The starting design is a nanobody aimed at acyl carrier protein, and it has no reliably defined way of sitting on that target. All structures and binding effects here are model predictions, not experimental findings.

Target: MSNSNGEAQVREVLSTFHKDLVNLPADVDLIDSRLINSLAFISFMQDLIDASGREPDLDAVPIAKLRTIEGLVEIFFGSDEPVAQGAE

Starting design: QVQLVESGGGLVQPGGRLRLSCAASGFPFRRAPGQWYRQSPGTERELVAAILGPKRLTDYGDSVKGRFTISRDNAKTTVYLEMNSLKPEDTATYYCSARRKRKEYWGRGTQVTVSS

Predicted starting complex, target first:
Amino acid sequence: MSNSNGEAQVREVLSTFHKDLVNLPADVDLIDSRLINSLAFISFMQDLIDASGREPDLDAVPIAKLRTIEGLVEIFFGSDEPVAQGAE
Amino acid sequence: QVQLVESGGGLVQPGGRLRLSCAASGFPFRRAPGQWYRQSPGTERELVAAILGPKRLTDYGDSVKGRFTISRDNAKTTVYLEMNSLKPEDTATYYCSARRKRKEYWGRGTQVTVSS
């Protein structure tokens, strides 16, 4: 399911690292395409944790999901797990 | 107050090894510092190694790949840099850094000197 608000937030954070990347297709691998280096990628993940207010278990997530915009939207802003009355 | 304290530097002979530690306070415990930088006199500060969260997703600068290993202890909010096969060109002040809410925090640095 598409999450346009979550996608906009991921893209906003990405834009602070590379303005040119904000319009990338959501399924492009950010690392293999050399569009973001591994060291900047780590800072990007930290910024997503801060932006989402979520602390997902990154050890339990396939690495490939962490390398695309659509995967990041699902991990940091998705609603795959049940939530209590106050949505996260 | 975020505070980063490096330790473990010193004088070592070529081919030697050192282990640097970076202890963090004022951070959430799961977000220990994730990066090591170094700077020699007359050069720009260079990113040496990075580690993502509690996972062992790591990356290294080309000049240290295969010789240096970054790791972390989430329980102690500490990041380590294991340096092996040290060379004179590794002589530098080594800094750890952390990023929180789009702000970078830096330690005071620890000196590593590899004498030939």

Residues are numbered sequentially along each chain, without an antibody scheme. Each mutant is compared with the parent sequence, the best design up to that point.

## Mutant 1: CDR1 and CDR2

The binder edits are R30→N in CDR1 and L57→Y in CDR2, where neither old residue has a dependable partner. Predicted target binding is about the same. The placement remains uncertain, so we learn little about either position, and the parent sequence stays.

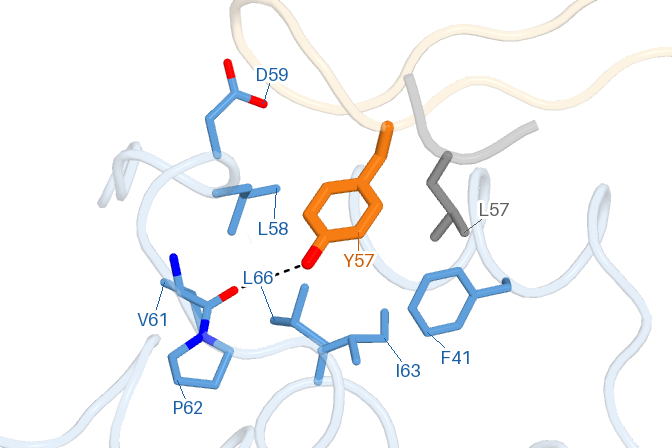
L57→Y near target F41, L58, I63 and L66, with the old side chain gray, the new one orange and target residues blue. Throughout, dashed lines are the polar contacts of just the one model drawn; a bond that most other predictions lack is treated as absent in the text.

## Mutant 2: CDR2 and CDR3

Next come L57→W and, in CDR3, R102→N, again at binder positions without defined contacts. Relative to the parent sequence, they seem to leave complex formation unaffected. The nanobody still does not settle, and neither edit is kept.

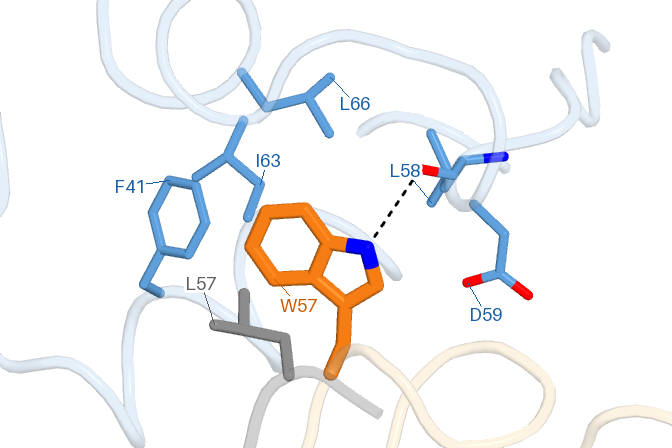
L57→W with target F41, L58, D59, I63 and L66.

## Mutant 3: position 101

The binder is altered by K101→N, replacing a CDR3 lysine with no established partner. Its predicted grip tightens. A pose emerges, with a backbone hydrogen bond between N101 and target D50. Since the bond involves backbone, asparagine may help indirectly, through the shape of the loop. The edit is carried forward.

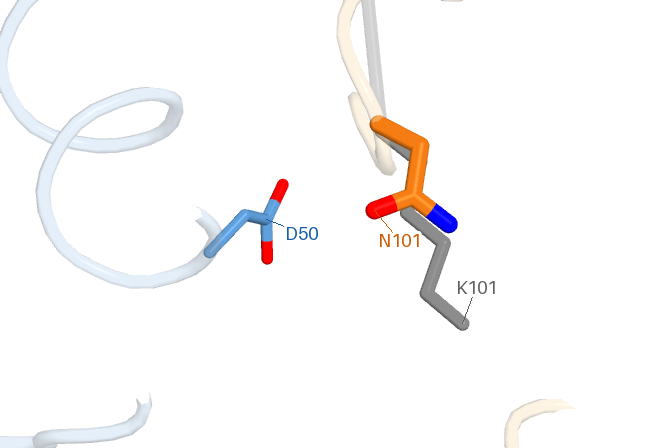
K101→N beside target D50.

## Mutant 4: positions 31, 33, 34 and 57

This mutant combines R31→S, P33→L and G34→M in CDR1 with L57→F. In the parent sequence, R31 forms a salt bridge with target D50, P33 rests against target Q46, G34 has no lasting contact, and L57 makes a backbone hydrogen bond with target D59.

Together, the edits appear to improve binding. F57 nestles among the target's I42, M45, L58, I63 and L66, a hydrophobic patch that suits an aromatic ring. S31 touches target I49 and hydrogen-bonds to E55, L33 adds a backbone bond to Q46, and M34 stays off the target. Burying the patch plausibly helps, although this mutant cannot apportion credit. All four edits join the parent sequence.

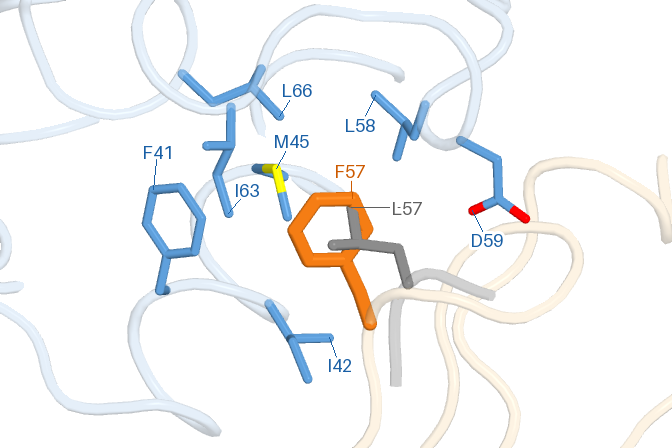
L57→F with target I42, M45, L58, I63 and L66.

## Mutant 5: position 56

R56→T replaces a CDR2 arginine that hydrogen-bonds to the backbone of target L58, D59 and V61. It probably impairs binding severely. The model can no longer place the nanobody with confidence. Arginine's long reach and many hydrogen-bond donors suit a run of backbone carbonyls, which threonine is likely too short to span. R56 stays.

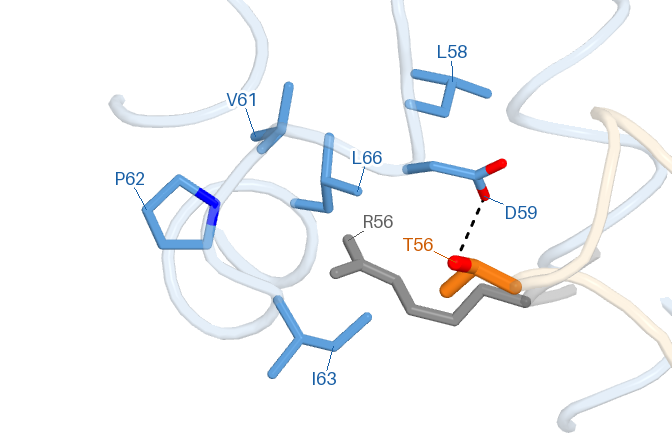
R56→T with target L58, D59 and V61.

## Mutant 6: positions 28, 32, 59 and 100

The edits are P28→E, A32→G, D59→A and R100→G. Binder P28 and A32 graze target E55 and Q46, respectively. Binder D59 lies against target S38 and L39, bonding to the latter's backbone, while R100 forms salt bridges with target D50 and E55.

With these edits, the complex seems more loosely bound. A59 keeps its neighbors and reaches target I42, but loses the hydrogen bond. G100 cannot form salt bridges, though binder R99 picks up target D50. The lost polar contacts may explain the decline, but no edit is isolated and none is kept.

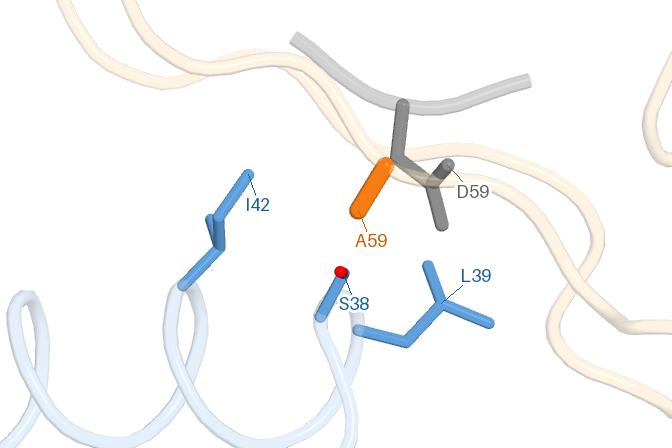
Binder D59→A with target S38, L39 and I42.

## Mutant 7: position 57

F57→D swaps the binder's ring in the hydrophobic patch for a small acid. Predicted target binding is greatly diminished. The pose shifts, and D57 ends up near target D59, another negative charge. Lost packing and repulsion probably both contribute, so F57 stays.

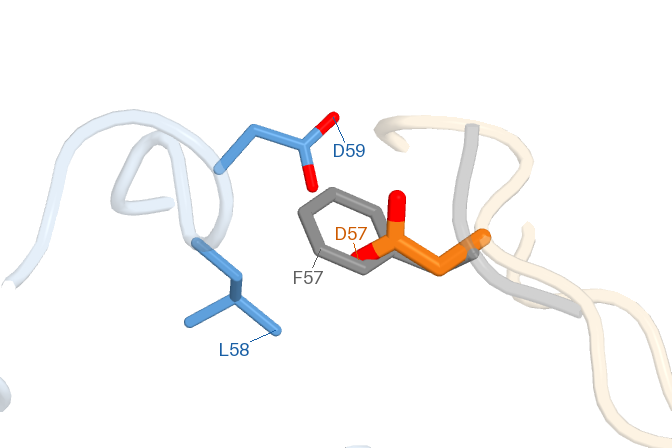
F57→D near target L58 and D59, with the old binder overlaid on the new pose.

## Mutant 8: positions 28, 54, 56 and 102

Here the binder takes P28→A, P54→S, R56→T and R102→L. P28 skims target E55, P54 leans on target D59, R56 holds the nearby target backbone, and R102 makes a backbone bond with target D50.

Relative to the parent sequence, the set seems to strongly disfavor complex formation. T56 bonds only to target D59, S54 touches target L58, and L102 merely brushes D50. R56→T was very costly alone and could account for the result. The set is dropped.

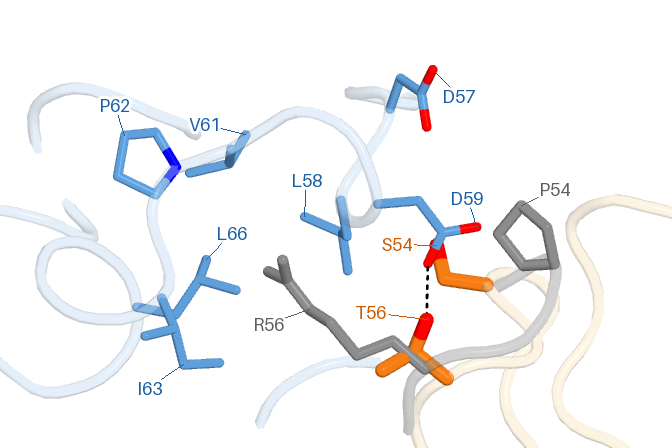
R56→T and P54→S with target L58, D59, V61 and I63.

## Mutant 9: positions 52 and 59

The binder is altered in CDR2 by L52→M and D59→Y. L52 fits against target I42, M45, Q46, I49 and L58, while binder D59 meets target S38 and L39. The modelled grip loosens. M52 no longer reaches I49 or L58, and Y59 touches L39 without the hydrogen bond. Either loss could matter, and both edits are discarded.

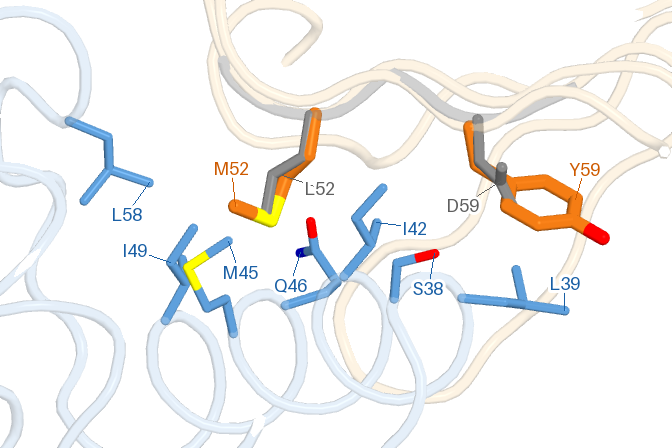
Binder L52→M and D59→Y with target S38, L39, I42, M45, I49 and L58.

## Mutant 10: position 52

Now L52→M is made alone, replacing the leucine that spans target I42 to L58. It appears to impair binding sharply, and no dependable pose remains. Both side chains are hydrophobic, so leucine's branched shape probably matters, and it stays. The contacts do not explain why methionine fares less badly alongside Y59.

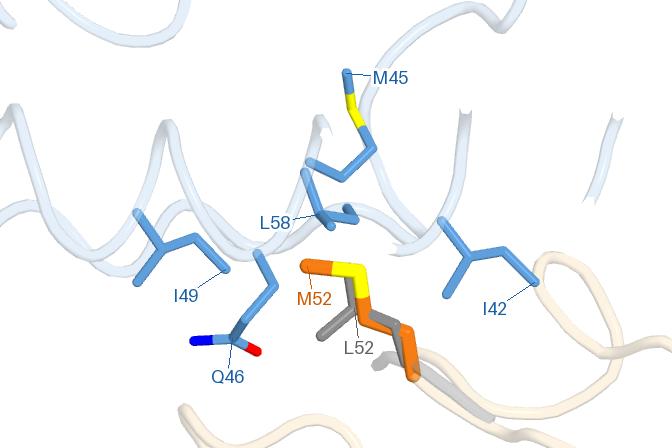
L52→M with target I42, M45, Q46, I49 and L58.

## Mutant 11: positions 28 and 58

P28→H and T58→W enlarge binder residues that only lightly touch target E55 and I42, respectively. The pair probably impairs binding. H28 gains a hydrogen bond to E55, but binder S31 loses its own, and the bulky W58 still only grazes I42. The new bond looks like a trade rather than a gain, and neither edit is kept.

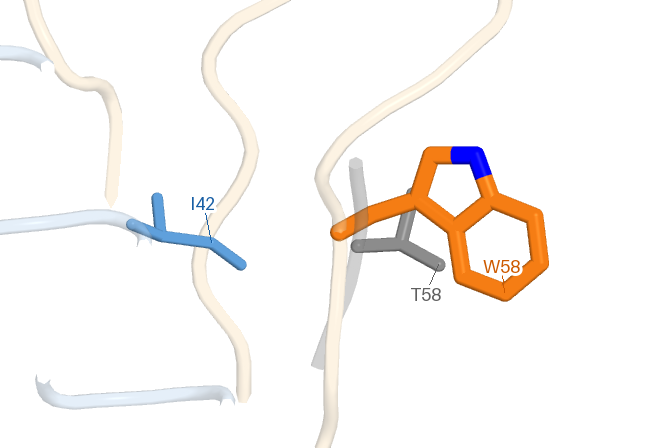
Binder T58→W beside target I42.

## Mutant 12: position 31

S31→R restores the binder's original arginine in place of a serine that touches target I49 and bonds to E55. With it, the complex seems far more loosely bound. R31 forms a salt bridge with E55, yet loses I49, and binder D59 slips off target S38. This spot may favor a small side chain over a matching charge. S31 stays.

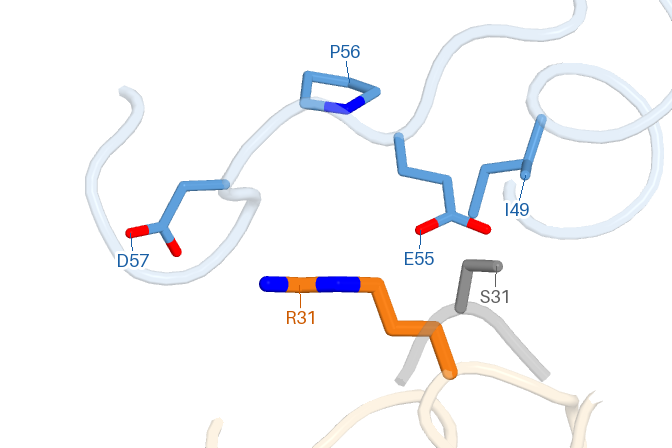
S31→R with target I49 and E55.

## Mutant 13: positions 28 and 100

This mutant pairs P28→A with R100→K. The proline brushes target E55, and the arginine bridges to target D50 and E55. Predicted target binding is enhanced. A28 makes no lasting contact, and K100 retains only the D50 bridge. Binder S31 trades target I49 for a backbone bond to Q46, while L33 loses its bond to Q46 and reaches S43. These exchanges do not clearly explain the gain or which edit supplies it. Both enter the parent sequence.

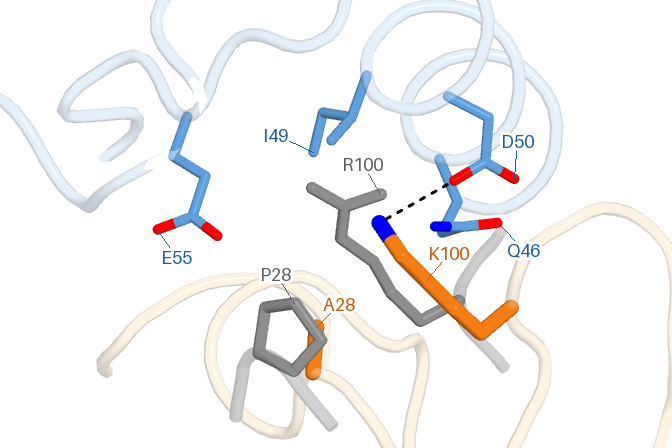
R100→K and P28→A with target Q46, I49, D50 and E55.

## Mutant 14: position 32

A32→Y puts a large ring where the binder's alanine just reaches target Q46. Relative to the parent sequence, it seems to strongly disfavor complex formation. Y32 gains no real contact, while binder L52 lets go of target M45 and L58. The bulk may disturb neighboring packing, and A32 stays.

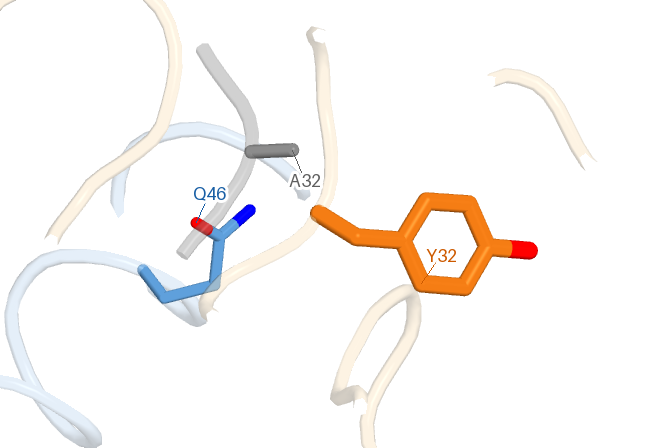
A32→Y beside target Q46.

## Mutant 15: position 31

The binder is altered by S31→K, replacing the serine that now bonds with target Q46 and E55. Its predicted grip loosens greatly. K31 bonds only to the backbone of E55, and binder T58 loses its backbone bond with target N37. As with arginine, a long basic side chain seems to unsettle contacts elsewhere. The edit is dropped.

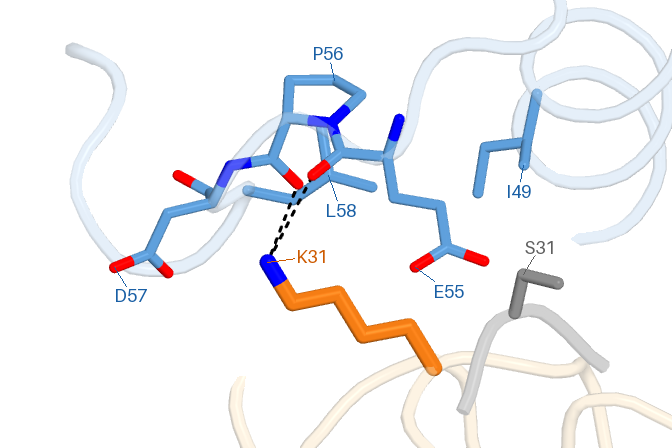
S31→K with target I49, E55 and L58.

## Mutant 16: positions 58 and 102

The edits are T58→R and R102→K. Binder T58 has that backbone bond with target N37, while R102 skims target V13, D47 and D50. The pair appears to impair binding severely. R58 loses the bond and only brushes target I42, and K102 retains just a light touch on D50. The lost bond may contribute, but the edits are not separated. Neither is kept.

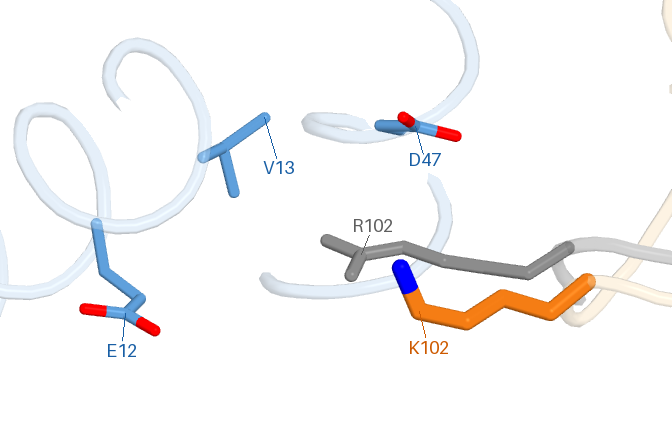
R102→K with target E12, V13 and D47.

## What this target wants

The best design is mutant 13, carrying P28→A, R31→S, P33→L, G34→M, L57→F, R100→K and K101→N. It is predicted to bind far better than the start, with moderate confidence in the interface.

Final design: QVQLVESGGGLVQPGGRLRLSCAASGFAFRSALMQWYRQSPGTERELVAAILGPKRFTDYGDSVKGRFTISRDNAKTTVYLEMNSLKPEDTATYYCSARKNRKEYWGRGTQVTVSS

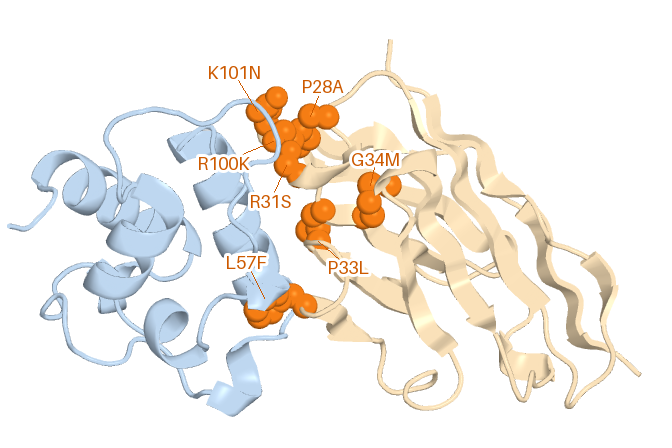
The whole final complex, with the target pale blue, the binder pale orange and side chains that differ from the start as orange spheres.

The predictions favor an interface centered on CDR2. A branched leucine at binder position 52 and a phenylalanine at 57 cover the hydrophobic patch around target I42, M45 and L58, while an arginine at 56 grips the adjacent target backbone. Binder T58 and D59 add hydrogen bonds to target N37 and L39, though their edits were only tested in combination.

Around this core, the modelled complex pairs basic binder residues with target acids: R30 with E55, R99 with D47, and K100 with D50, which binder N101 also holds through a backbone bond. CDR1 does best with a small polar serine at 31 and a compact alanine at 32, beside L33 resting on the target helix.

The predictions argue against an acid at binder position 57, a short side chain at 56, methionine at 52 and a bulky ring at 32. They also disfavor arginine or lysine at 31, even with an acidic partner within reach.